User: The target is peptide chain release factor N(5)-glutamine methyltransferase from Buchnera aphidicola.

Target sequence: MLNRRILCEPIAYLIKKKEFWSLPLTVSPFTFIPRPETEILIEIIQSMFNNNSKFQILDLGTGSGAVALSLASILPNSYIIGVDNSHEAIKIAKINAEKLLIKNVFFKFSNWFSSLKNISFNIIVSNPPYIDVEDFQNLESDIFFEPYSALVSSEKGYFDIKNIIQNSQKHLLNEGWLLIEHGSTQKKFINEFMKFNNFKNVHSYKDYQGFYRVTIGQKK

Starting nanobody, numbered sequentially along the chain: QVQLVESGGGLVQAGGSLRLSCAASGFTFPIVAERWYRQAPGKEREWVAAISALTGSTYYADSVKGRFTISRDNAKNTVYLQMNSLKPEDTAVYYCNVYVFIRPAADEDYWGQGTQVTVSA

Predicted structure:
Amino acid sequence: MLNRRILCEPIAYLIKKKEFWSLPLTVSPFTFIPRPETEILIEIIQSMFNNNSKFQILDLGTGSGAVALSLASILPNSYIIGVDNSHEAIKIAKINAEKLLIKNVFFKFSNWFSSLKNISFNIIVSNPPYIDVEDFQNLESDIFFEPYSALVSSEKGYFDIKNIIQNSQKHLLNEGWLLIEHGSTQKKFINEFMKFNNFKNVHSYKDYQGFYRVTIGQKK
Amino acid sequence: QVQLVESGGGLVQAGGSLRLSCAASGFTFPIVAERWYRQAPGKEREWVAAISALTGSTYYADSVKGRFTISRDNAKNTVYLQMNSLKPEDTAVYYCNVYVFIRPAADEDYWGQGTQVTVSA
Repeated sequence: MLNRRILCEPIAYLIKKKEFWSLPLTVSPFTFIPRPETEILIEIIQSMFNNNSKFQILDLGTGSGAVALSLASILPNSYIIGVDNSHEAIKIAKINAEKLLIKNVFFKFSNWFSSLKNISFNIIVSNPPYIDVEDFQNLESDIFFEPYSALVSSEKGYFDIKNIIQNSQKHLLNEGWLLIEHGSTQKKFINEFMKFNNFKNVHSYKDYQGFYRVTIGQKK
Repeated sequence: QVQLVESGGGLVQAGGSLRLSCAASGFTFPIVAERWYRQAPGKEREWVAAISALTGSTYYADSVKGRFTISRDNAKNTVYLQMNSLKPEDTAVYYCNVYVFIRPAADEDYWGQGTQVTVSA
């Protein structure tokens, strides 16, 4: 364990745990380590809706299940589907649901929307990869232990975000919401791209440090 | 009316300590985060520390990590910044900030008037 930390392996992987929204989560090198700023997704949904709401909610790129499990805990009458294109991530997410005794969640393999044909949601949330490949090489050494595909997106970090925005419209119920985490410099493009894709009430929220982190939009 | 009242600034020698306070009142929306920023003469305002109102998780800029501590007293609705091992580089006006979500598609930042911290060599 000391030798692994000297090689800059993240502490969360060494102890196999990370707290997110006060939930103790199992993590492994096959999953992205939940970030504190991702809790803004949960804060926004909590501020927008009553805790007794009966929604169907999609978490795209669920990883260890951090967002999906947090939403399931604050919305006990809602049902959360978490998807990921990593079978190992889905395995960890299922373990976390069992350990936390959270039952209003279902995890399945999907490459984005590929397994969700003819399914629509009240809310779609995502913390997708958004790091530009050229910026990745300048990051701290412990980030190299996390899955590359969970961090980096092509097209200067926009490929996955654009895919999600474009395809969410047909998977949202009328008046449904899309919420996307992004990098602090990506607000303007995402705001404009959501509006171009017929979202209304588009707004960008800041994280705890005051950097723009989440943009939301409502299906017309 | 929203009010943020900062106190605890002043003149201190390098290596010394100060405790800043920010009393918050008049908020009708849930507070998301409480933060400290600072602005040195001729510099841009920079983030220093934050605390999540719901979880109490704390966050620090690298320049102050290990020296500064943000905390909150829920009974007094007051956030604190304990500043230890102060350096001349910490000289700035320190601002309290409160961040709230107002509507499904809106947010707001509230700012205090600032309190001067001066660290002499």

Structures and binding changes here are all computed predictions rather than measurements. Is R35L+A105L in the nanobody likely to hurt the interaction?

Expert: Yes, it likely hurts it badly. In the starting design, R35 in CDR1 hydrogen-bonds to the backbone of target D207 and Y208, while the backbone of A105 in CDR3 bonds to target H203. Leucine cannot replace arginine's side-chain bonds, which may matter, but this candidate has no reliable modelled pose and neither mutation can be blamed alone. The starting design remains the incumbent.

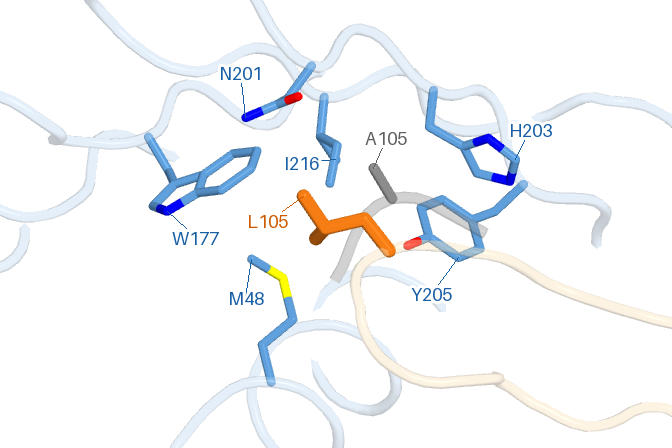
A105L is shown with the old side chain gray, the new one orange and target residues, including W177, H203 and Y205, blue. These views use one predicted model apiece and draw its polar contacts as dashes; the text goes by what most predictions agree on, which may be fewer bonds.

User: Might A33L+S52R be expected to bind more poorly?

Expert: No, it should bind better. In CDR2, S52 rests against target Y208, whereas R52 forms salt bridges with target E39 and E43, a good charge match for that acidic helix. In CDR1, L33 touches Y208 as alanine does. Binder W47 also gains a hydrogen bond to the Y208 backbone, and binder Y59 one to target E39. The salt bridges are a plausible cause, though the mutations arrive together. Both carry forward.

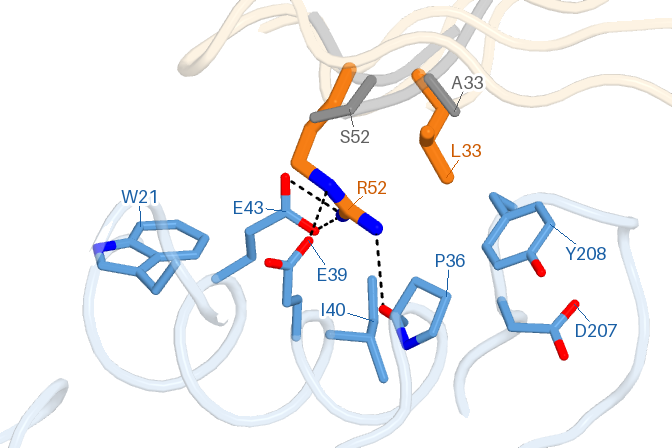
S52R and A33L are shown with target E39, E43 and Y208.

User: With R35W+L54W, does the binder become less sticky toward the target?

Expert: Yes, less sticky by prediction. W35 keeps the hydrogen bond to the backbone of target Y208 but loses the one to D207. In CDR2, W54 extends leucine's contact with target W21 to E43, Q46 and S47. Elsewhere, backbone bonds to target Q209 and Y205 disappear and one to S47 appears. The added surface apparently fails to offset the losses, and the incumbent stays.

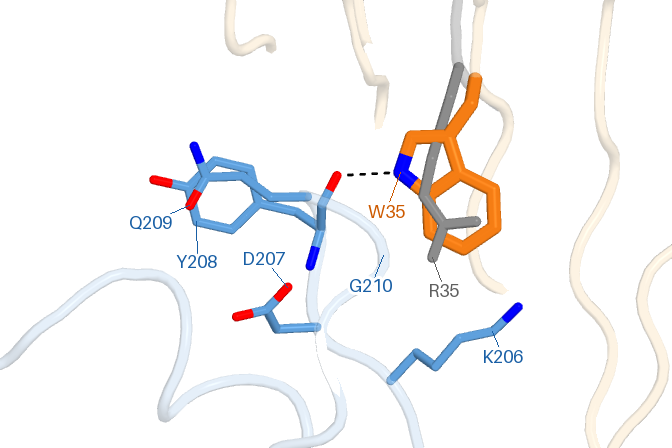
R35W is shown with target D207, Y208 and Q209.

User: Does L54A leave binding intact?

Expert: Yes, and it is predicted to improve it. Alanine sits against target W21 just as leucine does, so the contacts do not explain the gain. A smaller side chain may simply fit more easily beside that ring. L54A joins the incumbent.

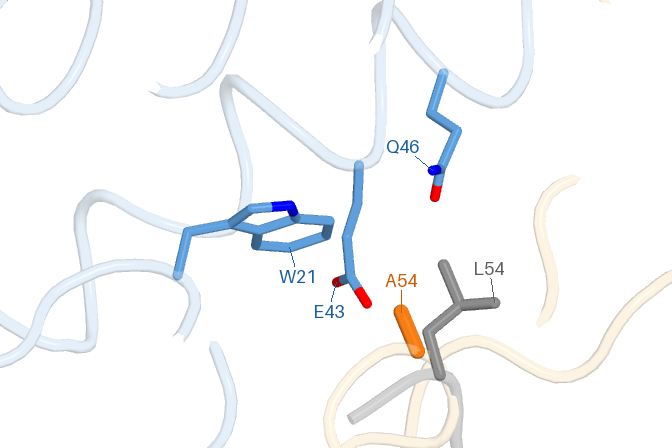
L54A is shown with target W21, E43 and Q46.

User: Assess whether R52I+P104R is likely to gain or lose affinity.

Expert: It is likely to lose a great deal. Uncharged I52 only grazes target E39 and E43, giving up arginine's salt bridges and its hydrogen bond to the backbone of target P36. Binder Y59 also loses its bond to E39. Position 104 in CDR3 makes no consistent contact as either proline or arginine. The lost charge pairing is the likelier cause, although removing proline could alter the loop. Neither mutation is kept.

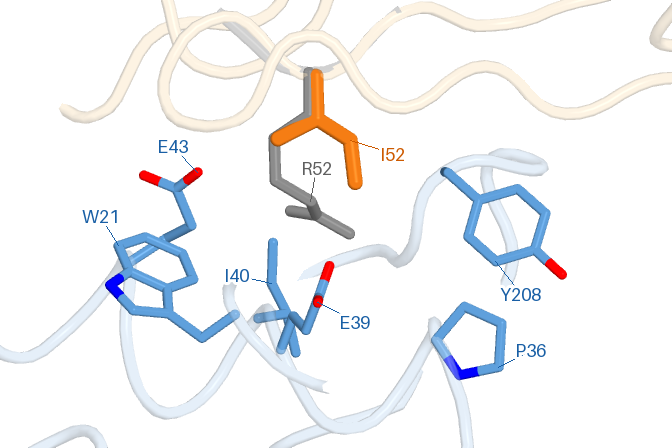
R52I is shown with target P36, E39 and E43.

User: Would V32D+Y99W bind any differently from the incumbent?

Expert: Yes, much more weakly in the prediction. V32 in CDR1 lies against target E43, so aspartate puts two negative charges close together. In CDR3, W99 trades tyrosine's packing and hydrogen bond at target K206 for contact with target I40 and Y205. Binder R35 also loses its bond to the target Y208 backbone. Either the repulsion or the lost bonds could be responsible, and the pair is dropped.

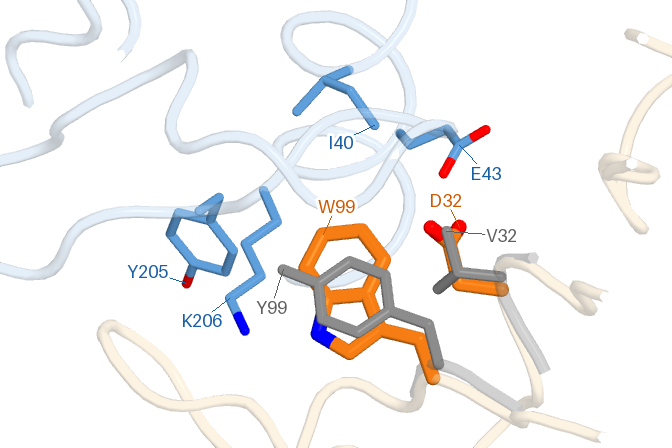
V32D and Y99W are shown with target I40, E43, Y205 and K206.

User: Is V100T+A105V likely to hurt the interaction?

Expert: No, it probably stays about the same. Position 100 in CDR3 has no lasting target contact before or after. A105 touches target N201 and makes backbone hydrogen bonds to H203 and Y205, while V105 instead packs against target W177, H203 and I216. Nonpolar contact may roughly compensate for the lost bonds. The incumbent stands.

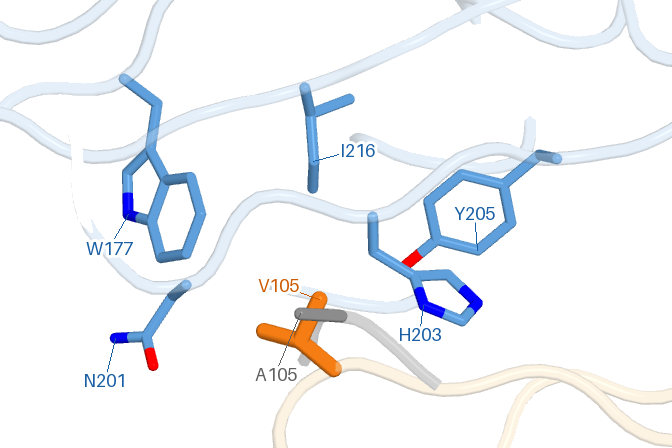
A105V is shown with target W177, H203, Y205 and I216.

User: Might V32I+R52K be expected to bind more poorly?

Expert: Yes, poorer binding is expected. I32 touches target E43 as valine does. K52 retains the salt bridge to target E39 and the bond to the P36 backbone, but loses the E43 bridge and arginine's packing, including against W21. Binder Y59 loses its E39 bond too. Arginine's broad charged group seems better able to span both glutamates, though a cost from isoleucine cannot be excluded. Neither carries forward.

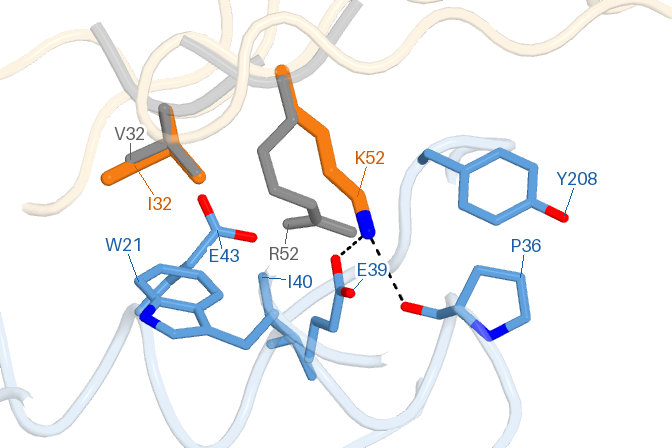
V32I and R52K are shown with target W21, P36, E39 and E43.

User: With Y59W+Y99Q, does the binder become less sticky?

Expert: Yes, it is modelled as less sticky. In CDR2, W59 still lies against target P36 and Y208 but lacks tyrosine's hydrogen bond to E39. Q99 keeps the bond to the backbone of target K206 but no longer packs against that residue. Each tyrosine offers both a ring and a hydroxyl, and each replacement appears to do only half the job. The incumbent keeps both tyrosines.

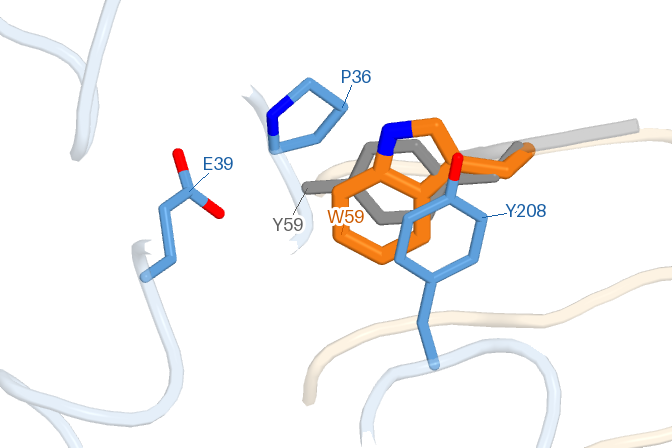
Y59W is shown with target P36, E39 and Y208.

User: Does A106S leave binding intact?

Expert: Yes, predicted binding is essentially untouched. This CDR3 residue hydrogen-bonds to target Y205 through its own backbone, which serine does equally well. The added hydroxyl finds no target partner, and the mutation is not adopted.

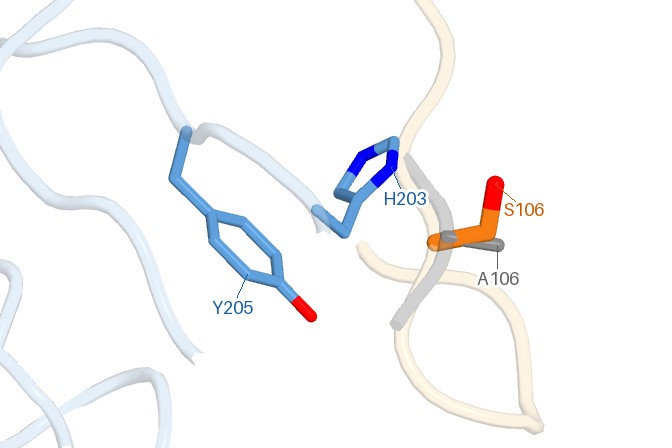
A106S is shown with target H203 and Y205.

User: Assess whether A106N is likely to gain or lose affinity.

Expert: Likely neither; affinity probably holds. N106 preserves the backbone bond to target Y205 and adds a hydrogen bond to target H203. The new bond may only repay the cost of taking a polar group out of water. Alanine stays in the incumbent.

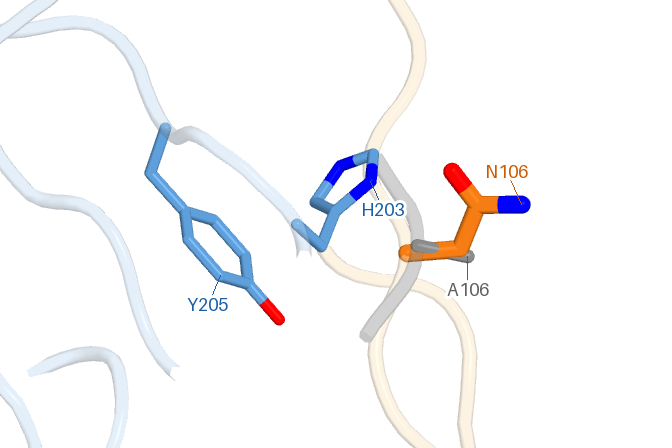
A106N is shown with target H203 and Y205.

User: Would R35H+D109Q bind any differently from the incumbent?

Expert: Yes, it is expected to bind more weakly. The shorter H35 bonds to the backbone of target Y208 but no longer to D207. In CDR3, Q109 reduces aspartate's salt bridge with target K206 to a neutral hydrogen bond. Both changes plausibly loosen the hold on this stretch of the target, in unknown proportions. Both are discarded.

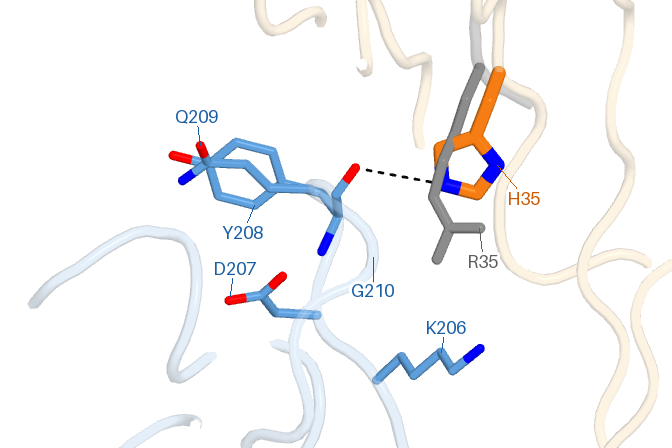
R35H is shown with target K206, D207 and Y208.

User: Is R35M likely to hurt the interaction?

Expert: Yes, it likely does. Methionine is long enough to touch target Y208, but its side chain cannot donate hydrogen bonds to the D207 and Y208 backbone. This single mutation suggests that arginine's polar tip is what matters, consistent with the poorer candidates carrying leucine, tryptophan or histidine here. R35 stays.

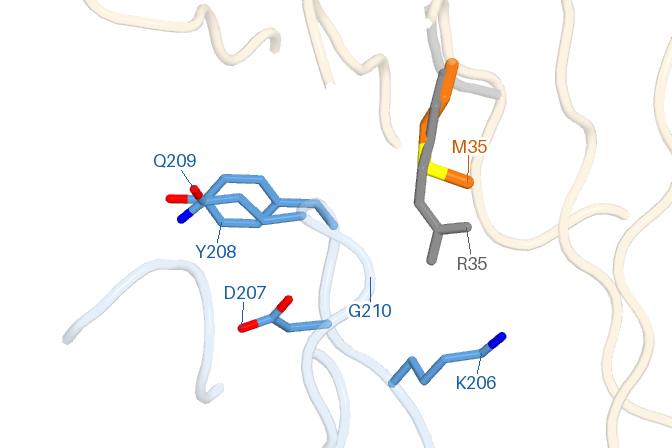
R35M is shown with target D207 and Y208.

User: Might P30R+A105V be expected to bind more poorly?

Expert: No, it should bind better. P30 in CDR1 has no stable target contact, whereas R30 forms a salt bridge with target E43, hydrogen-bonds to Q46 and lies along Q46 and S47. V105 exchanges alanine's contacts with target N201, H203 and Y205 for packing against W177. Since A105V makes little difference alongside V100T, R30 is the likelier contributor, though it is never tested alone. Both mutations enter the incumbent.

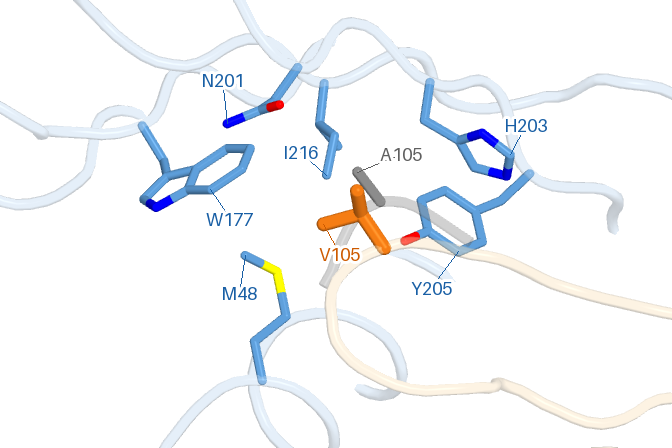
A105V is shown with target W177, N201, H203 and Y205.

User: With Y99A, does the binder become less sticky?

Expert: Yes, less sticky according to the prediction. Alanine loses both the packing against target K206 and the hydrogen bond to its backbone, and a new bond from binder R103 to target N50 apparently does not compensate. Together with the tryptophan and glutamine candidates, this suggests that position 99 benefits from making both contacts. Y99 is retained.

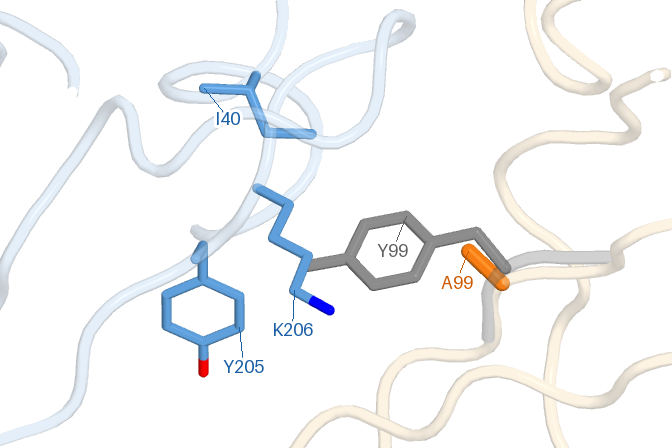
Y99A is shown with target I40, Y205 and K206.

User: Which design is best overall, and what does this target want from a binder?

Expert: The best carries P30R+A33L+S52R+L54A+A105V. It is predicted to bind far better than the starting design, with a confidently modelled interface.

Final sequence: QVQLVESGGGLVQAGGSLRLSCAASGFTFRIVLERWYRQAPGKEREWVAAIRAATGSTYYADSVKGRFTISRDNAKNTVYLQMNSLKPEDTAVYYCNVYVFIRPVADEDYWGQGTQVTVSA

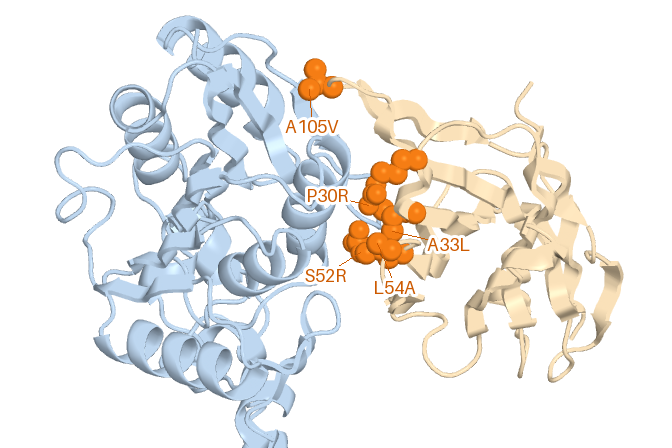
The whole final complex is shown with the target pale blue, the binder pale orange and side chains that differ from the start as orange spheres.

The predictions favor positive charge facing the target's acidic helix: binder R52 bridging E39 and E43, R30 reaching E43 and Q46, and Y59 offering a hydroxyl to E39.

Along target K206 to Q209, they favor hydrogen bonds to the backbone, especially from binder R35 and Y99, with D109 pairing with the K206 charge. Binder L33, W47 and Y59 surround target Y208, and F101 covers target I40, I44 and Y205, although W47 and F101 are never varied. A small residue is preferred at binder position 54, beside target W21, while position 106 tolerates alanine, serine or asparagine.

The clearest changes to avoid are stripping the polar tip from binder position 35 and the aromatic side chain from 99. Paired mutations also argue against replacing R52 or Y59, neutralizing D109, or placing an acid at 32 beside target E43. Extra bulk or an extra hydrogen bond does not by itself ensure better predicted binding.